Q: The target is the molecular chaperone DnaK from Roseobacteraceae: MGSIRNMNDTRRESYRTLIETRLADLAQEDALGQDAQAVVTLDQQAVGRLSRMDALQAQAMAKAQQSRRTQLSSLLHAALRRLDSNEFGYCDDCGEEIGEKRLMLNPTVTRCISCASG

The starting binder is a nanobody: QVQLQESGGGLVQPGGSLRLSCAASGFTIYTHYMSWVRQAPGEGREWVSSILAILDMIWYADSVKGRFTIARDNVKNTLYLLMDSLKSDDTAVYYCAKSLFPSPDGDPTYWGQGTQVTVSS

Modelled complex:
């Protein structure tokens, strides 16, 4: 059983390392995904309908993945700010501790399970 | 370049044991959510076990708890699955996966090619 108020410096640095690693992963995925987001120029006479639809679907999937990575990066940076301000692990709505099991599974959460459920 | 290479599968009798290995390159397993998943013929993928070593956390599916042990070697950057008391129901291709979060809510980024485990008399 872990209490966030009892979190030692080593465990806080473990969360920081975890978050920073995820940001580095996302940056690497952005670099690998950029070619798939290029605007597809379609010549309907030179490209068959199935080939054009496959290309448009691939572009749409790449854009959705980029949007998801951007959102995750924003949440991870916010989590780093909470670590720096000694606010990490407290619910934004009620101020109570977020359970460490919830935090270990997703360190970007900002609300306890009660407030997140509504 | 992220790569995951599973090995150690084979044919084994019921009650037997196997150790699966997953050699990882391009990232450090210590700081990542690492998982074993399996897929039996004609079925969907089933999560088996996960580890987040930096926070000292290990998770097991109920179907393998007490029989399987997930482990790692940080120097070799290798993930293991030690399987004991194998049953015919354990027959599957076993995959090593790197993910952002543990299963079942994990969103794996990379998968290995898998290693076949067959448990039969």

A: All the structures and outcomes that follow are computed rather than measured.

Q: Numbering straight along each chain, what does glutamate in place of the binder's Leu100 do?

A: Leu100, in CDR3, lies against the target's Arg22 and hydrogen-bonds to it through the backbone. The mutant ranks lower than the starting design, which remains the reference, meaning the best design so far. No reliable pose emerges. An acid near arginine looks attractive, but leucine's nonpolar contact may be worth more.

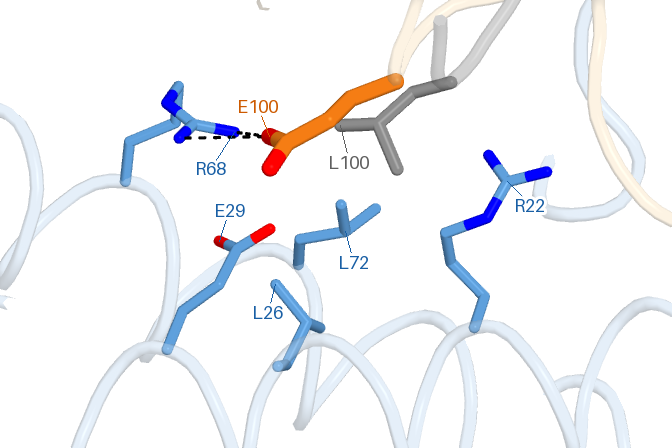
Glutamate in place of Leu100 near target Arg22, Leu26 and Glu29, with the old side chain gray, the new one orange and target residues blue. Dashes in these pictures mark polar contacts in a single prediction; the text goes by what most predictions agree on, which may be fewer bonds.

Q: And lysine in place of His32?

A: This CDR1 histidine touches the target's Arg22 and hydrogen-bonds to its Asp25. The calculation strongly disfavors lysine and cannot place the binder with confidence. A long, positive side chain may be hard to accommodate beside Arg22, even with an aspartate nearby.

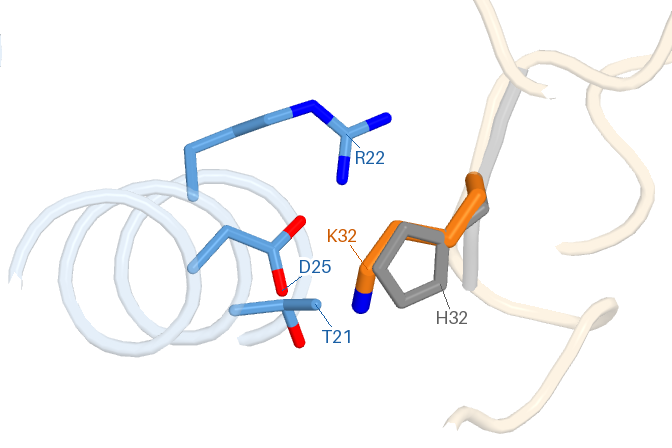
Lysine in place of His32, overlaid on the reference pose, with target Thr21, Arg22 and Asp25.

Q: What about arginine in place of Ser99?

A: Ser99, in CDR3, only grazes the target's Arg22. The mutation is predicted to be harmful. The pose is uncertain, and so slight a contact explains little, though arginine could crowd the binder's own loop.

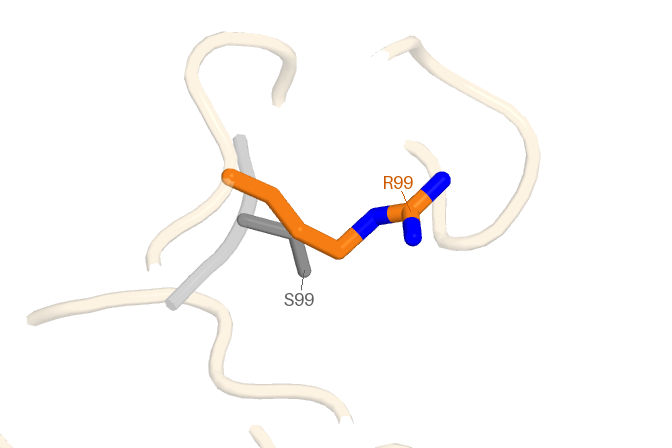
Arginine in place of Ser99, with no target residue close enough to draw.

Q: How does aspartate in place of Tyr33 fare?

A: Tyr33, in CDR1, hydrogen-bonds to the backbone of the target's Met104. By the model, this mutant is far less likely to bind, and it has no dependable pose. Aspartate is probably too short to reach that backbone, and it puts a charge where an aromatic ring was.

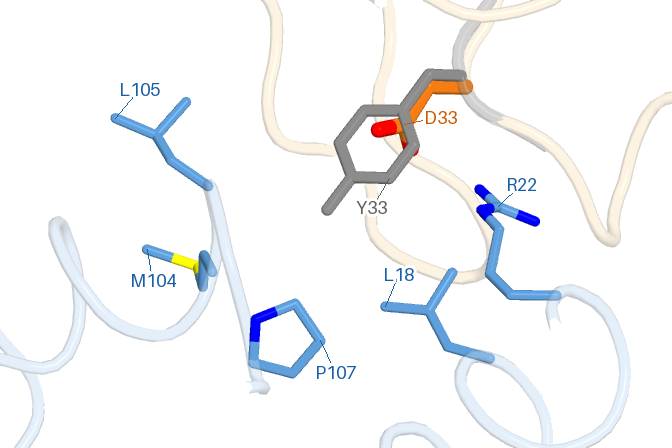
Aspartate in place of Tyr33, overlaid on the reference pose, with target Leu18, Arg22, Met104 and Leu105.

Q: What happens with tryptophan in place of Thr31?

A: Thr31, also in CDR1, rests on the target's Thr21, while its backbone hydrogen-bonds to target Arg22. The mutant ranks far lower, with no trustworthy structure to inspect. There may be too little room for so large a ring against the target's helix.

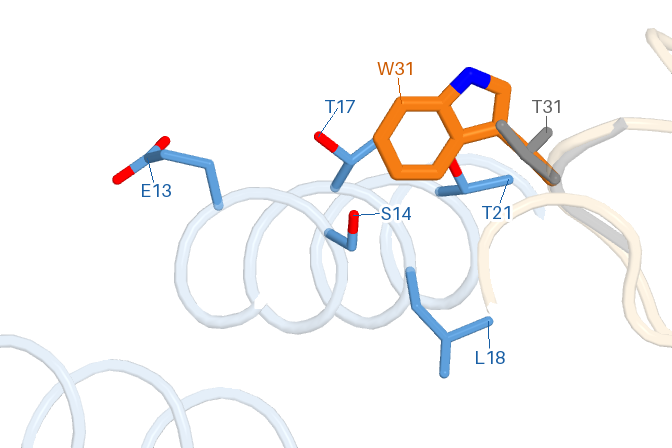
Tryptophan in place of Thr31, overlaid on the reference pose, with target Thr17, Leu18 and Thr21.

Q: And lysine in place of Leu55?

A: Leu55, in CDR2, nestles against the target's Arg11 and Tyr15 and makes a backbone hydrogen bond to that arginine. The modelled interaction gets much weaker, and the binder's placement becomes uncertain. Lysine plausibly gives up hydrophobic packing while bringing a like charge toward Arg11.

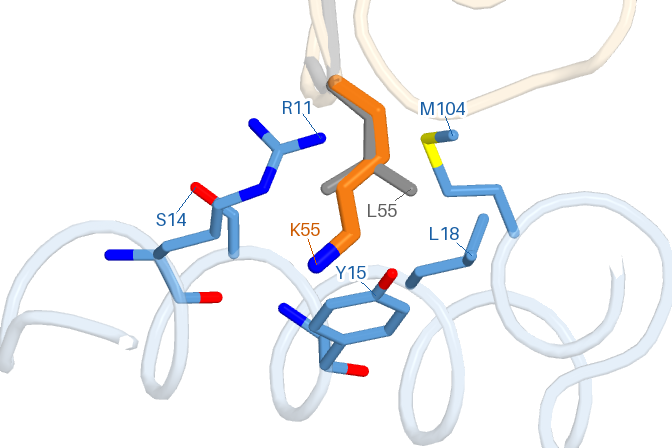
Lysine in place of Leu55, overlaid on the reference pose, with target Arg11, Tyr15 and Met104.

Q: What does tyrosine in place of Met57 do?

A: Met57, in CDR2, contacts the target's Met104. This mutant ranks higher and becomes the reference. Tyr57 keeps the Met104 contact and also reaches the target's Lys101, so its broad ring probably covers more of that helix than methionine does.

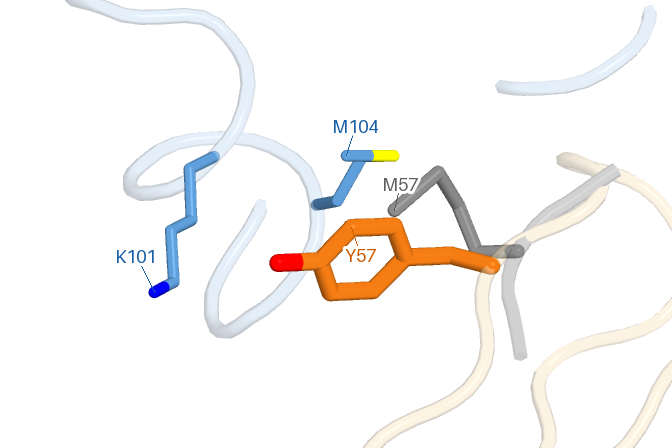
Tyrosine in place of Met57, with target Lys101 and Met104.

Q: With Tyr57 carried forward, what about asparagine in place of His32?

A: In this reference, His32 touches the target's Thr21 and hydrogen-bonds to its Asp25. The mutation is predicted to be harmless but no help, so it is not kept. Asn32 bonds to target Arg22 instead, and the binder's Lys98 now sits near that like-charged arginine. One polar contact seems roughly to replace another.

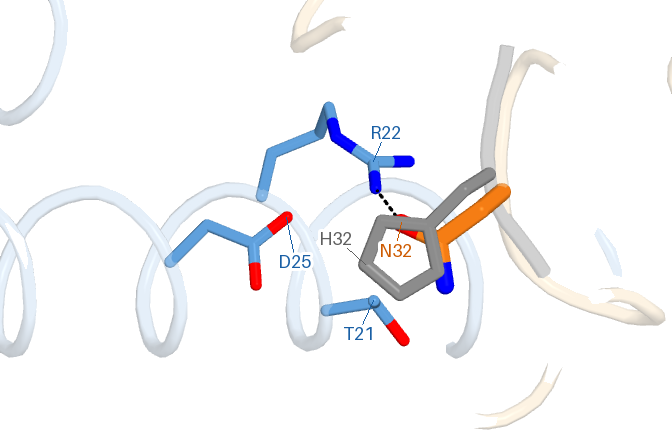
Asparagine in place of His32, with target Thr21, Arg22 and Asp25.

Q: How about tryptophan in place of Phe101?

A: Phe101, in CDR3, sits against the target's Leu72, Asn106 and Pro107. The mutant ranks about the same, and phenylalanine stays. Trp101 lies along target Leu105, Asn106 and Pro107, hydrogen-bonds to the Leu105 backbone, and bonds through its own backbone to target Arg22. Those gains may be offset by losing Leu72, leaving either aromatic ring acceptable.

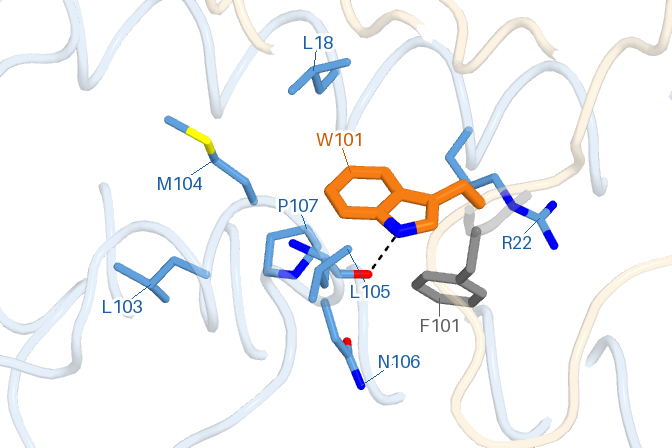
Tryptophan in place of Phe101, with target Arg22, Leu105, Asn106 and Pro107.

Q: And arginine in place of Ile54?

A: Ile54, in CDR2, leans on Ser14 and Thr17 in a target helix. Arginine is predicted to be very harmful, and no convincing pose results. The spot may suit a compact nonpolar group much better than a long, charged one.

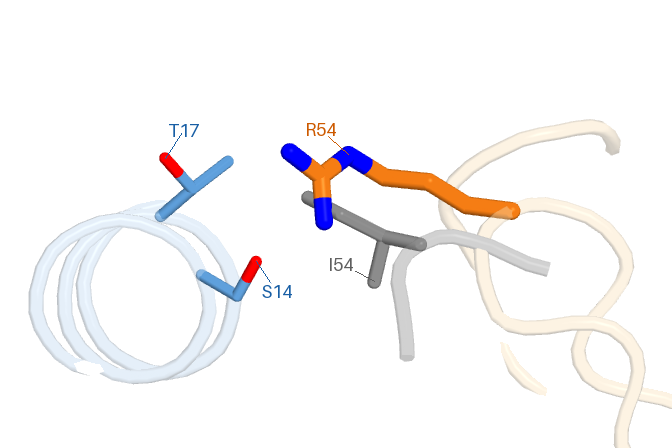
Arginine in place of Ile54, with target Ser14 and Thr17.

Q: What about phenylalanine in place of Tyr33 together with leucine in place of Ile54?

A: Here Tyr33 only brushes the target's Arg22 and Leu105, while Ile54 meets its Ser14 and Thr17. The pair is disfavored by the calculation. Phe33 makes glancing contact with target Met104, and Leu54 keeps isoleucine's partners while adding target Leu18. These contacts do not explain the drop, and neither mutation can be blamed alone.

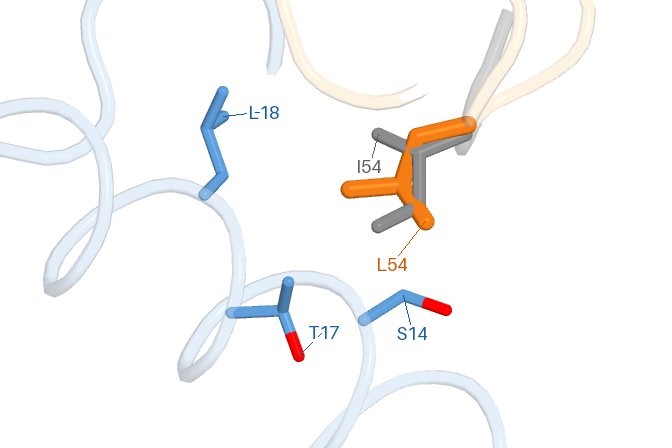
Leucine in place of Ile54, with target Ser14, Thr17 and Leu18.

Q: And isoleucine in place of Leu55 with serine in place of Phe101?

A: Leu55 touches the target's Arg11, Tyr15 and Met104, with its backbone bond to Arg11, and Phe101 touches target Leu72, Asn106 and Pro107. This mutant ranks far lower, and its pose is unresolved. Removing the aromatic ring could cost packing, and isoleucine's different branching could fit poorly, but the effects cannot be separated.

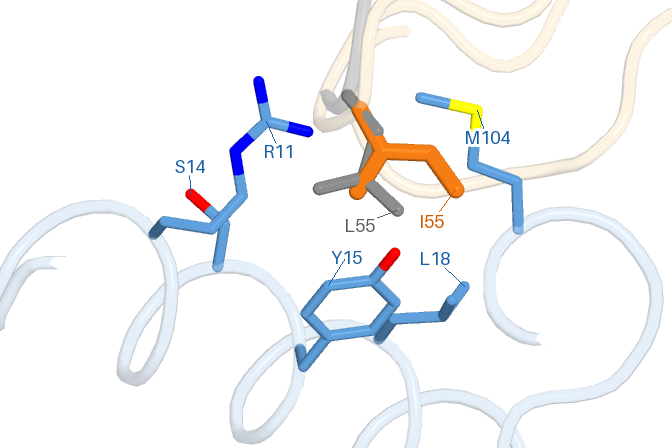
Isoleucine in place of Leu55, with target Arg11, Tyr15 and Met104.

Q: What happens with glycine in place of Pro102?

A: Pro102, in CDR3, rests against the target's Leu105. The modelled interaction gets much stronger, making this mutant the reference. Gly102 forms a backbone-to-backbone hydrogen bond with Leu105, and the binder's His32 gains a hydrogen bond to target Arg22. Glycine has the backbone NH that proline lacks, and more freedom to turn, which probably lets CDR3 settle against the target.

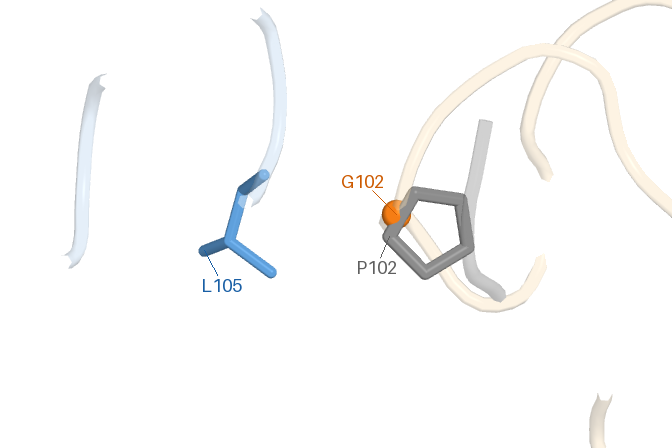
Glycine in place of Pro102, with target Leu105.

Q: With Tyr57 and Gly102 carried forward, how does serine in place of Ile54 fare?

A: Ile54 still lies on the target's Ser14 and Thr17. The model rates the mutant less likely to bind. Ser54 makes a backbone hydrogen bond to Ser14, which the binder's Leu55 now touches too, but this apparently does not repay the loss of isoleucine's packing.

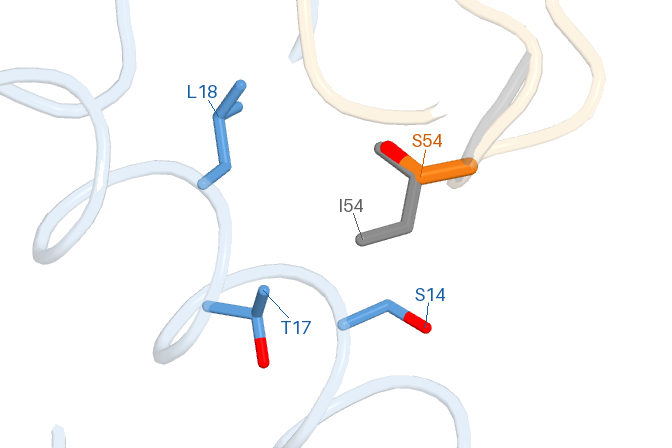
Serine in place of Ile54, with target Ser14, Thr17 and Leu18.

Q: What about valine in place of Thr31 plus lysine in place of Leu55?

A: Thr31 bonds through its backbone to the target's Arg22. Leu55 does likewise to target Arg11 and contacts that residue, Tyr15 and Met104. The pair is strongly disfavored by the calculation, with no credible pose. Lys55 alone is very harmful in the predictions for the starting design, so it could account for this, leaving valine's effect unknown.

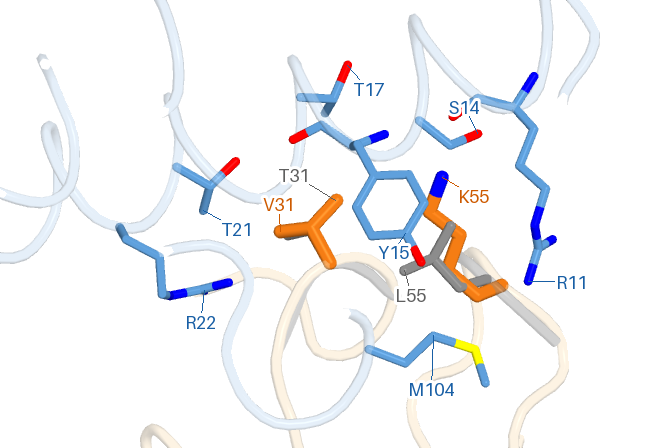
Valine in place of Thr31 and lysine in place of Leu55, overlaid on the reference pose, with target Arg11, Tyr15, Thr21 and Arg22.

Q: And asparagine in place of both Thr31 and His32?

A: Thr31 has its backbone bond to the target's Arg22, while His32 lies against that arginine and hydrogen-bonds to it and to target Asp25. The pair is predicted to be helpful and is kept. Asn31 retains the backbone bond and adds contact with target Thr21, and Asn32 bonds only to Arg22. Elsewhere, the binder's Leu52 reaches target Met104, and its Lys98 comes near Arg22, a possible repulsion.

The amides may fit this polar stretch of helix better. Asn32 alone is neutral in an earlier reference, but Asn31 never appears alone, so the credit belongs to the pair.

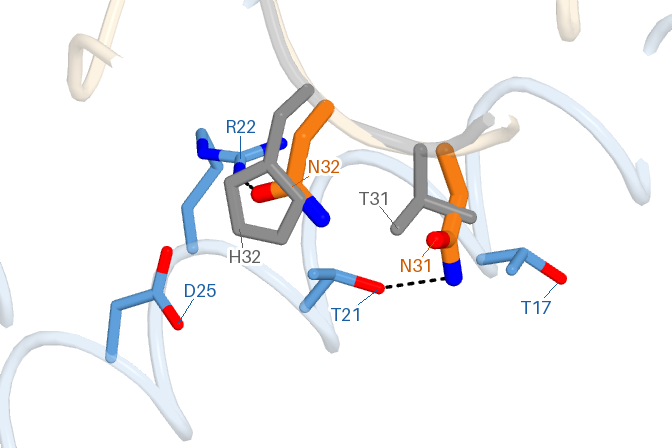
Asparagine in place of Thr31 and His32, with target Thr21, Arg22 and Asp25.

Q: Which design ranks highest overall?

A: The one carrying Asn31, Asn32, Tyr57 and Gly102, which ranks far higher than the start and has a confidently predicted interface: QVQLQESGGGLVQPGGSLRLSCAASGFTIYNNYMSWVRQAPGEGREWVSSILAILDYIWYADSVKGRFTIARDNVKNTLYLLMDSLKSDDTAVYYCAKSLFGSPDGDPTYWGQGTQVTVSS

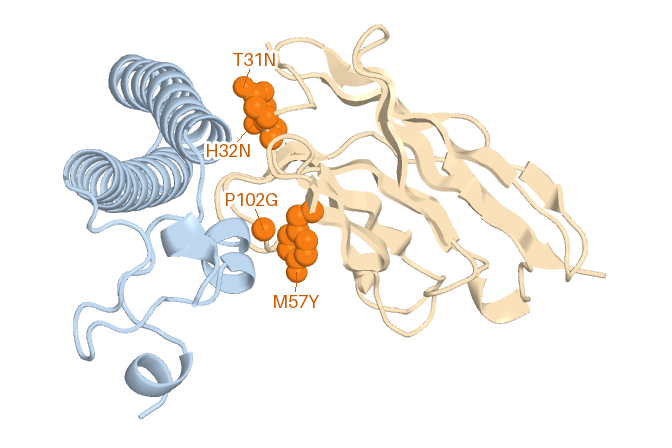
The whole final complex, with the target pale blue, the binder pale orange and side chains that differ from the start as orange spheres.

Q: So what does this target want from a binder?

A: The predictions favor aromatic and nonpolar cover around the target's Met104, Leu105 and the loop that follows. The binder supplies it with Tyr33, Leu52, Tyr57, Trp59 and Phe101, where tryptophan also serves. Tyr33 and Gly102 add hydrogen bonds to the target's backbone, and glycine is strongly preferred to proline at binder position 102.

Along the target helix from Arg11 to Leu18, they favor branched hydrophobic side chains, the binder's Ile54 and Leu55. Farther along, the contacts become more polar. Target Arg22 bonds to the binder's Asn32 and to the backbones of its Asn31 and Leu100, whose side chain also lies against the arginine. The binder's Lys98 forms a salt bridge with target Asp25, and its Tyr110 hydrogen-bonds to target Glu29.

The predictions argue against positive charge at binder positions 32, 54, 55 and 99, negative charge at 33 and 100, a bulky ring at 31, and shrinking 54 to serine. They favor close packing and neutral hydrogen bonds over added charge, even where an opposite charge lies nearby on the target.